The target is a GNAT acetyltransferase domain-containing protein from Maricaulis, with this sequence: MPPEMLSGEGGAIRLCEHLEPRAPTHVPTLRYAIEAAGQTVGEVRVRLGDSDDLKRHFGQIGYEVYPAYRGRGHASLACQLALTVMRDLGYGEAWITCNPENLASRRVCDKAGAELVEIIDIPVEHVMYEHGIRQKCRYRIVL

We start from a 65-residue minibinder: MSEKFKEFLEELDPEERKRVKEIYEKHGGKLTQETVDSIDEYLYIVGRQNIERAYNALIDILRNQ

Modelled complex:
């Protein structure tokens, strides 16, 4: 069972929703609100499973901080707490992907101690390619 | 395009808005279930927060055309 809430230095994540897949490319997903100083400042998602598509393209952890709260370490803390969620669920490793030009996300991965394993090209037949995504950084963290 | 859909677009980040408009135009400038599903797929790919709320908003717009 996933944790309802996890806290760290300067913030917390709170489970809001267990999302069911709406399409074949979706997976069950834990949606957490990122909370700091009594406010919701963003969202972190834990995508459940260990398929190649998940580990190579979508990633098992995704996060977004509201624009007004960016640059304050919220995504980094939320990512670290989400890794604890994954550890509690029995995962031995976590895979996080991001576009290579997304420097903020890459810094979050670096701060979490993730290893950049490779930068891959998105296959032309993948739906991400249709939407202009050409490459993904693949970051791995042993849990 | 409807005023409700224009309002939906204004809530998106500029990059998201641009792509969603492109998807809408690729579907003939019509908000059909196919259009909504394509937009939902894109928003899922880019990891848009509150994606269920966005999907429900699009469904509401579709149902009230």
């Amino acid at each position: 069972m996933p944790p309802e809430m996890l806290s760290g230095e300067g913030g917390a994540i709170r489970l809001c929703e267990h999302l069911e897949p709406r399409a074949p490319t979706h997976v069950p997903t834990l949606r957490y609100a990122i909370e700091a100083a009594g406010q919701t400042v963003g969202e972190v998602r834990v995508r459940l499973g260990d398929s190649d598509d998940l580990k190579r393209h979508f990633g098992q952890i995704g996060y977004e901080v509201y624009p007004a709260y960016r640059g304050r370490g919220h995504a980094s803390l939320a990512c670290q707490l989400a890794l604890t969620v994954m550890r509690d669920l029995g995962y031995g490793e976590a895979w996080i992907t991001c576009n290579p030009e997304n420097l903020a996300s890459r810094r979050v991965c670096d701060k979490a101690g993730a290893e950049l394993v490779e930068i891959i090209d998105i296959p032309v037949e993948h739906v991400m390619y249709e939407h202009g995504i050409r490459q993904k950084c693949r970051y791995r963290i042993v849990l | 395009m409807s005023e409700k859909f224009k309002e939906f677009l204004e809530e998106l980040d500029p990059e998201e808005r641009k792509r969603v408009k492109e998807i809408y135009e690729k579907h003939g400038g019509k908000l059909t279930q196919e259009t909504v599903d394509s937009i939902d797929e894109y928003l899922y790919i880019v990891g848009r927060q509150n994606i269920e709320r966005a999907y429900n908003a699009l469904i509401d717009i579709l149902r009230n055309q």

Now the site. On one side, the target presents helical residues, including Phe58, Val127, Met128, Glu130 and His131. On the other are strands carrying Leu19, Arg31, Glu43, Arg45 and Glu64, with loop residues such as Arg22 and His26 nearby. The binder meets this surface with its second, third and fourth helices and the loop between the latter two.

Every structure and outcome we discuss is a computer prediction, with nothing measured at the bench. Each design is compared with its parent, the best sequence up to that point.

## Design 1: Tyr44→Lys

Here Tyr44→Lys sharply lowers predicted binding. In the parent, this third-helix tyrosine rests against the target's His26 and Phe58 and hydrogen bonds to its Val27 backbone. With lysine, the model finds no convincing complex. A flexible, charged chain is probably a poor substitute for a ring among aromatic neighbours.

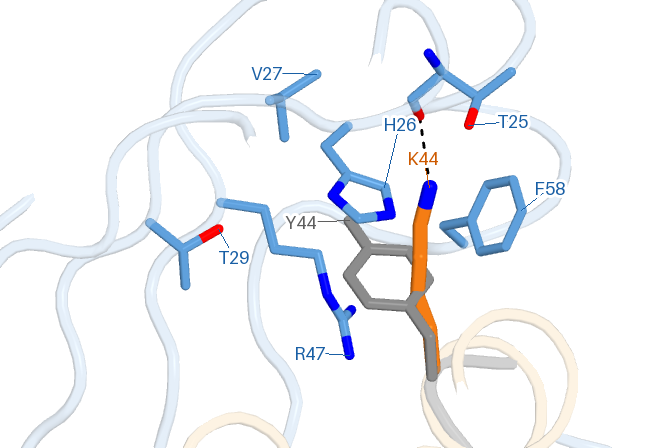
Tyr44→Lys near target His26, Val27 and Phe58, with the old side chain gray, the new one orange and target residues blue. Dashes in these pictures mark polar contacts in a single prediction; the discussion ignores those that don't recur across predictions.

## Design 2: Asp40→Arg

With Asp40→Arg, the binder is expected to bind much less tightly. The aspartate, also on the third helix, forms a salt bridge with the target's Arg22. Arginine leaves the docking uncertain, plausibly because attraction has turned into repulsion.

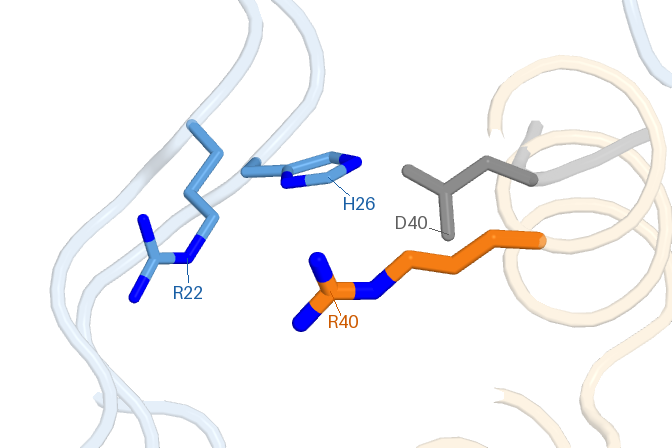
Asp40→Arg beside target Arg22 and His26.

## Design 3: Ile45→Tyr

By the model's reckoning, the Ile45→Tyr variant is a far weaker binder than the parent. Isoleucine reaches from the third helix into a largely nonpolar patch formed by the target's Phe58, Val127, Met128 and His131. Tyrosine yields no reliable arrangement, suggesting that its ring is too bulky.

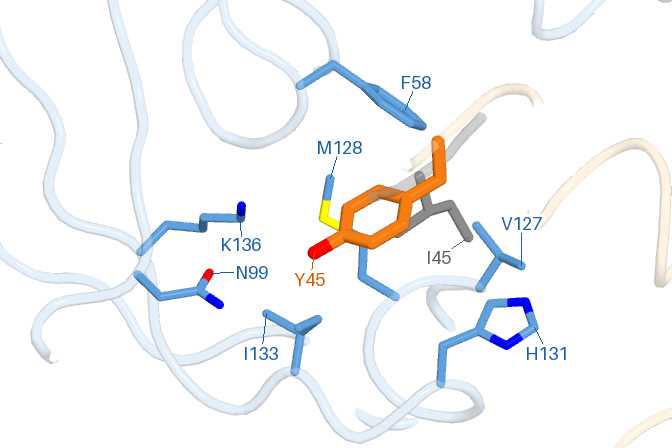
Ile45→Tyr among target Phe58, Val127, Met128 and His131.

## Design 4: Ile45→Val

Here Ile45→Val raises predicted binding. Valine, one carbon smaller, gives up the target's Phe58 but stays against Val127, Met128 and His131. Losing a contact hardly explains a gain, though a compact nonpolar group may let the helix settle more comfortably. This design becomes the parent.

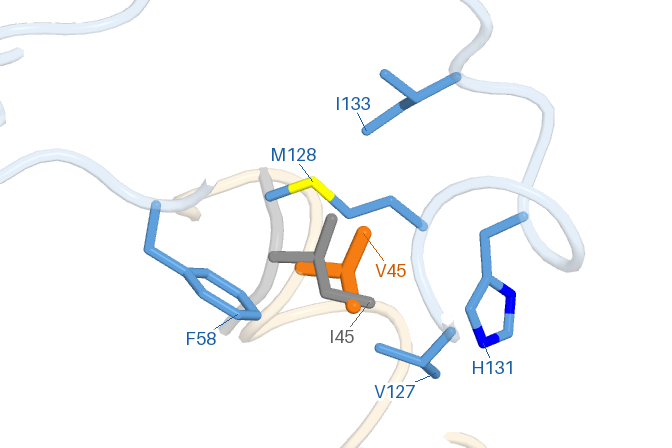
Ile45→Val with target Phe58, Val127, Met128, His131 and Ile133.

## Design 5: Glu41→Ser + Ile51→Leu

With Glu41→Ser + Ile51→Leu, we expect looser binding. On the third helix, serine keeps glutamate's hydrogen bond to the target's His131 and avoids the like charge of Glu130, but loses the packing against Val127. Fourth-helix position 51 only grazes target Arg22 either way. Elsewhere, binder Val45 picks up target Ile133, while binder Gln49 loses its backbone hydrogen bond to target Glu64. We cannot separate the two substitutions.

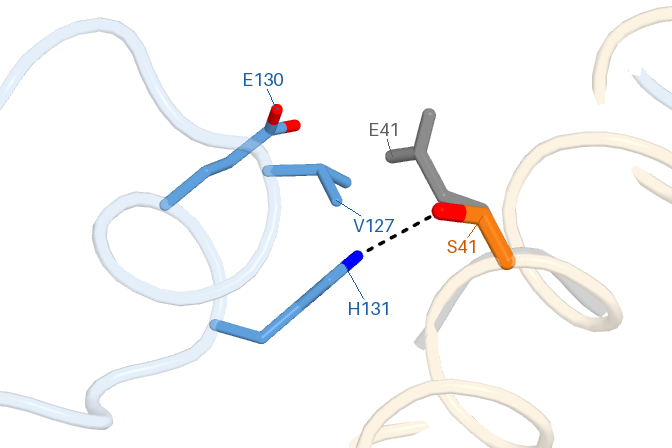
Glu41→Ser near target Val127, Glu130 and His131.

## Design 6: Arg19→Ala + Glu52→Arg

The model rates Arg19→Ala + Glu52→Arg as a far weaker binder than its parent. Alanine removes a hydrogen bond from the second helix to the target's His131. On the fourth helix, Glu52 lies against target Leu19 and pairs with Arg22. Arginine keeps the Leu19 contact and pairs with Glu17 instead, but brings positive charge close to Arg22. Both substitutions may contribute.

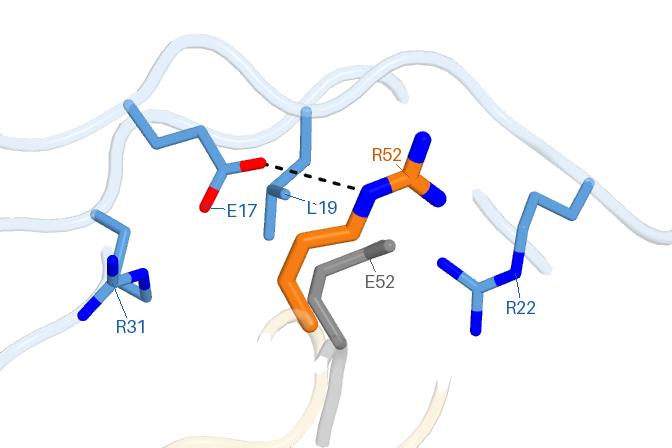
Glu52→Arg among target Glu17, Leu19, Arg22 and Arg31.

## Design 7: Arg19→Ala + Lys26→Leu

Here Arg19→Ala + Lys26→Leu lowers predicted binding. The hydrogen bond to the target's His131 disappears again, along with the faint contact between binder Lys26 and target Glu130. Neither new second-helix residue engages the target steadily. The hydrogen bond looks like the greater loss, though this pair cannot establish that.

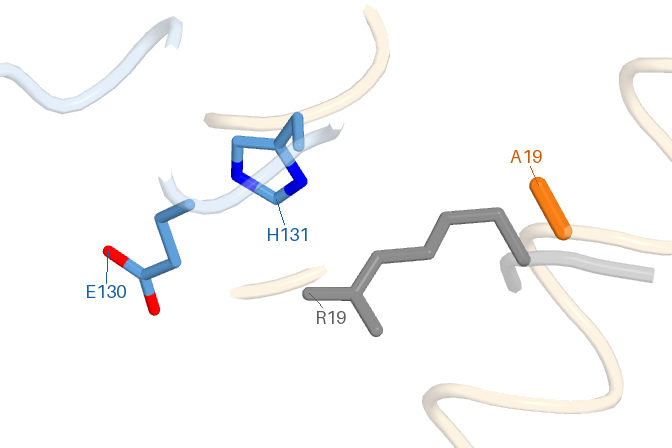
Arg19→Ala near target Glu130 and His131.

## Design 8: Val45→Gln

With Val45→Gln, the binder should hold on far less tightly, according to the model. Valine's snug seat against the target's Val127, Met128 and His131 gives way to an uncertain complex. Glutamine is longer and polar, and burying its amide here is probably costly.

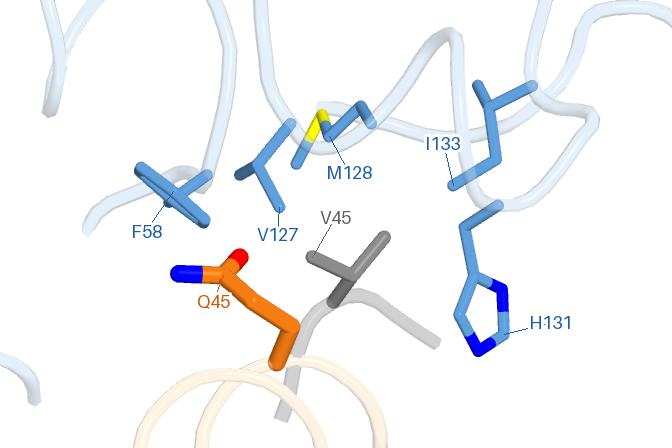
Val45→Gln facing target Val127, Met128 and His131.

## Design 9: Glu52→Asp

The Glu52→Asp variant is computed to be a weaker binder than the parent. Aspartate keeps the target's Leu19 and Arg22 and even adds a salt bridge to Arg45, but sits near the like charge of Glu17. Meanwhile the binder's loop loses backbone hydrogen bonds from Gly47 to target Arg45 and from Gln49 to target Glu64, plus its packing on Tyr66. The new pairing may come at the loop's expense.

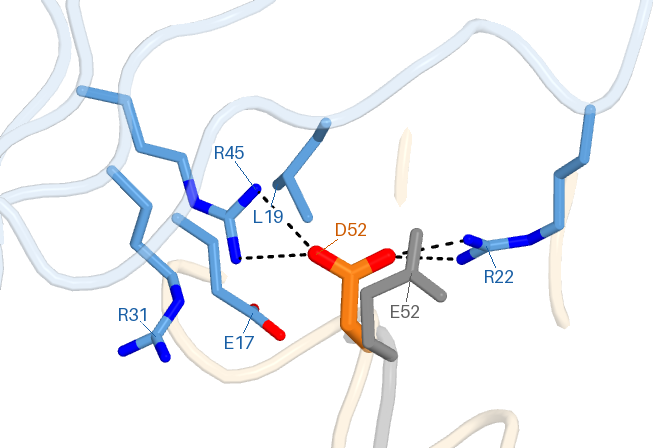
Glu52→Asp among target Glu17, Leu19, Arg22 and Arg45.

## Design 10: Ser38→Lys + Gln49→Lys

Here Ser38→Lys + Gln49→Lys raises predicted binding. Ser38, on the third helix, has no lasting contact, whereas lysine reaches the target's Glu130 to form a salt bridge. In the loop, Lys49 preserves the packing on target Glu43, Glu64 and Tyr66, and trades a backbone hydrogen bond to Glu64 for a salt bridge. Both lysines complement acidic neighbours, so either could be responsible. We carry both forward.

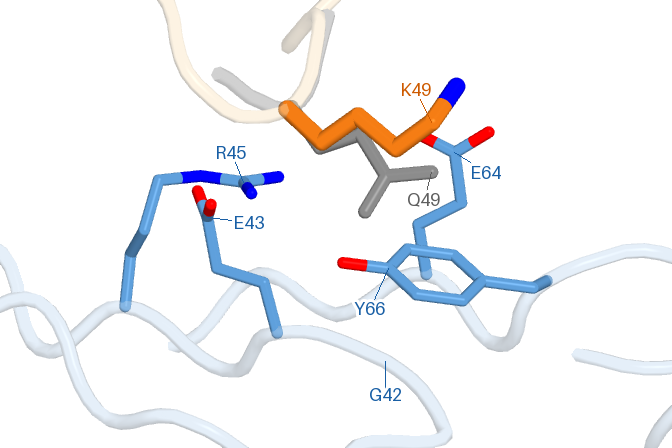
Gln49→Lys against target Glu43, Glu64 and Tyr66.

## Design 11: Arg48→Thr + Glu52→Pro

With Arg48→Thr + Glu52→Pro, much looser binding is expected. Loop residue Arg48 brushes the target's Arg45 and Glu64, and threonine brushes only Arg45. Proline abandons target Leu19 and Arg22, just skimming Arg31. Backbone hydrogen bonds from binder Gly47 and Asn50 to target Arg45 and Glu43 also vanish. Proline may distort the fourth helix and adjoining loop, but its effect is not isolated.

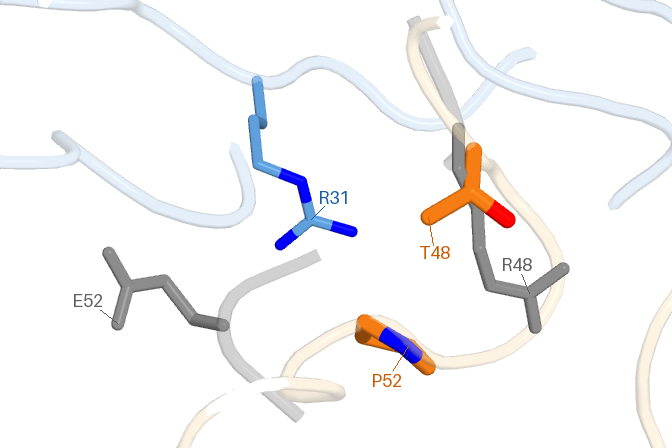
Arg48→Thr + Glu52→Pro near target Arg31, with the old binder laid onto the new pose.

## Design 12: Glu41→Lys

By the model's estimate, Glu41→Lys makes a far weaker binder. You might expect lysine to suit the target's nearby Glu130, yet no dependable complex emerges. Glutamate's combination of packing on target Val127 and hydrogen bonding to His131 apparently matters more than the charge mismatch.

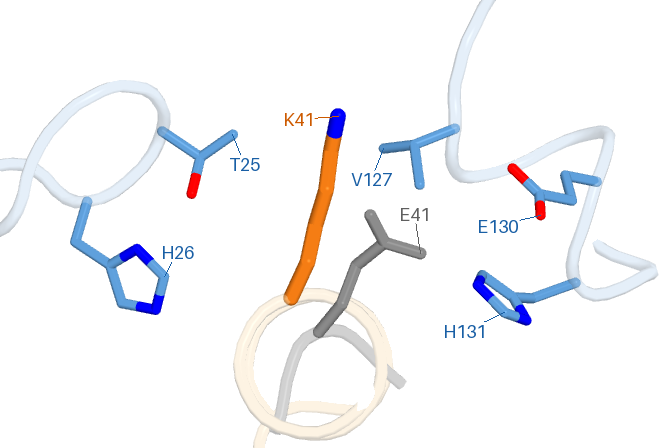
Glu41→Lys near target Val127, Glu130 and His131.

## Design 13: Glu52→Phe

Here Glu52→Phe cuts predicted binding substantially. The ring lies against the target's Glu17 and Leu19, and the Arg22 salt bridge is gone. Further away, binder Tyr44 loses its hydrogen bond to target Val27, and binder Lys49 lifts off target Glu43. The added bulk may be shifting the whole binder.

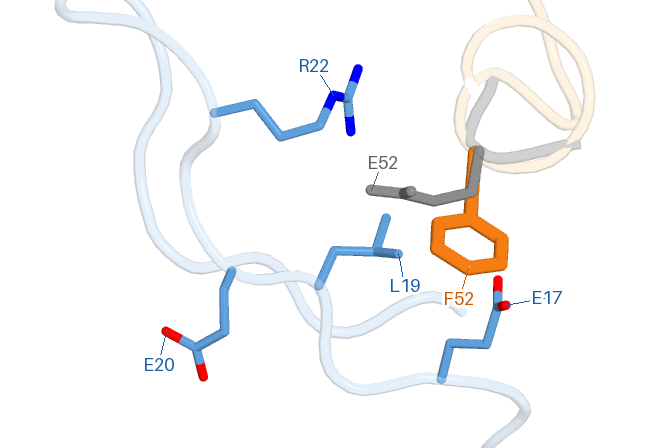
Glu52→Phe beside target Glu17, Leu19 and Arg22.

## Design 14: Arg19→Ser + Glu41→Asp

With Arg19→Ser + Glu41→Asp, the binder is predicted to bind far less tightly. Both positions let go of the target's His131, and the shorter aspartate also leaves Val127, hydrogen bonding to His26 instead. In the binder's loop, Lys49 loses target Glu64 and Asn50 loses its backbone bond to target Glu43. The disruption is broad, and we cannot assign it to one substitution.

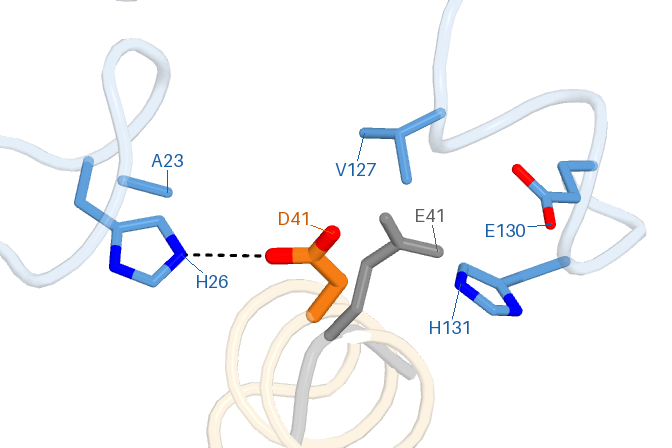
Glu41→Asp with target His26, Val127, Glu130 and His131.

## Design 15: Arg19→Gln

In the model, the Arg19→Gln variant binds more weakly than the parent. Glutamine can form hydrogen bonds, but like alanine and serine, it makes no stable contact here. This single substitution suggests that arginine's reach to the target's His131 is useful in itself.

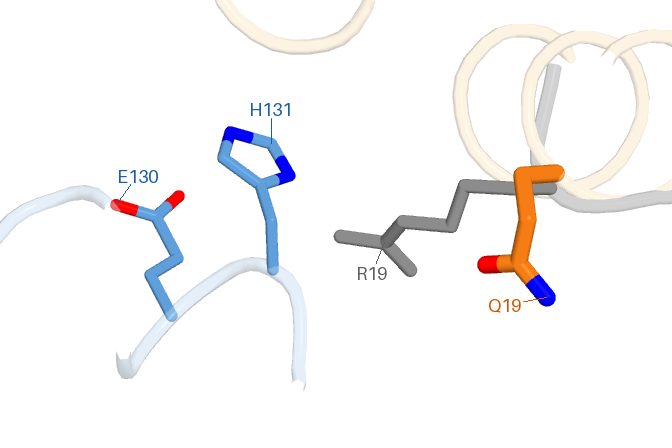
Arg19→Gln near target Glu130 and His131.

## Design 16: Lys49→Pro

Here Lys49→Pro raises predicted binding. Proline gives up the salt bridge to the target's Glu64 but still packs against Glu43, Glu64 and Tyr66. An unfavourable approach between binder Asp13 and target Glu64 also disappears. The ring may hold the loop in a suitable shape, and the salt bridge appears dispensable. This becomes our parent.

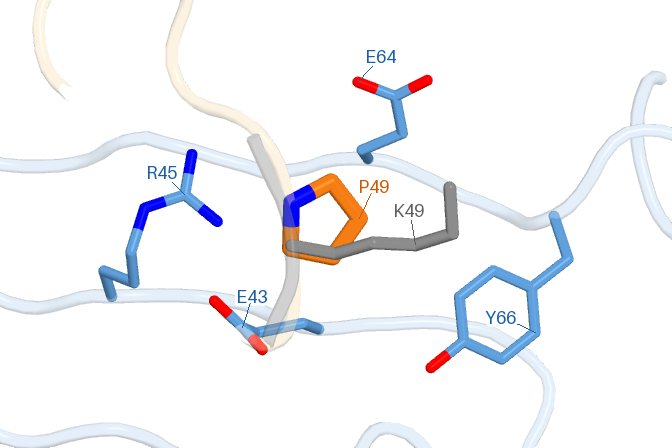
Lys49→Pro against target Glu43, Glu64 and Tyr66.

## Design 17: Glu52→Ser

With Glu52→Ser, the binder is expected to bind about as tightly as before. Serine gives up the target's Leu19 and Arg22 for a hydrogen bond to Glu17. Binder Ile51 now covers target Leu19, and binder Asn50 packs on target Arg31, which may compensate. So glutamate's salt bridge seems replaceable, although we keep the parent.

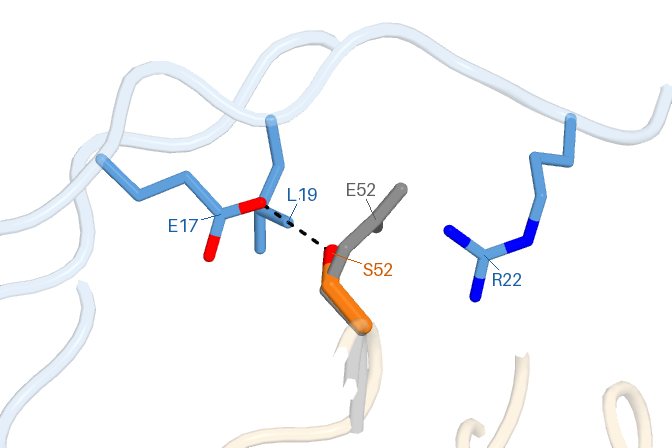
Glu52→Ser near target Glu17, Leu19 and Arg22.

## What the target wants

The best design overall is design 16, which differs from the start by Ser38→Lys + Ile45→Val + Gln49→Pro. It has far stronger predicted binding than the starting binder, and the model is confident in its interface.

Here is its sequence: MSEKFKEFLEELDPEERKRVKEIYEKHGGKLTQETVDKIDEYLYVVGRPNIERAYNALIDILRNQ

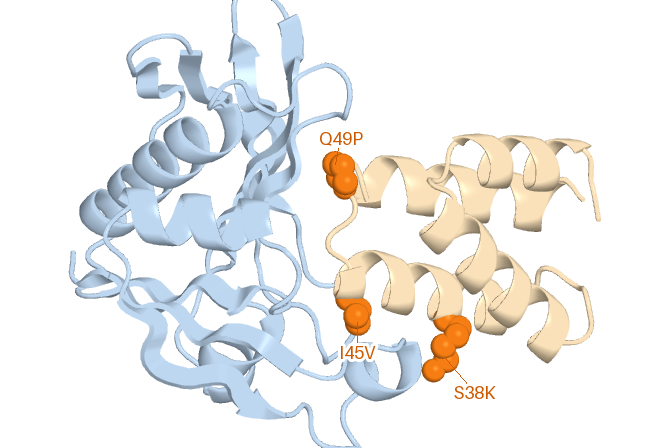
The whole final complex, with the target pale blue, the binder pale orange and side chains that differ from the start as orange spheres.

The predictions favor an interface centred on the binder's third helix. They favor an acid at 40 facing target Arg22, tyrosine at 44 against target His26 and Phe58, and a compact nonpolar residue at 45 beside target Val127, Met128, His131 and Ile133. Binder Glu41 and Arg19 are both preferred for reaching target His131. Lysine at 38 complements target Glu130, though it was never tested alone.

In the loop, the model prefers proline at 49 against target Glu43, Glu64 and Tyr66. The backbone hydrogen bonds from binder Gly47 and Asn50 to the target's strands look worth preserving. At 52, either glutamate or a small polar serine serves.

The predictions argue against positive charge at 40, 41 or 44, bulky or polar groups at 45, a shorter side chain at 19, and phenylalanine or aspartate at 52. They also caution against adding a salt bridge when the neighbouring loop loses its contacts in return.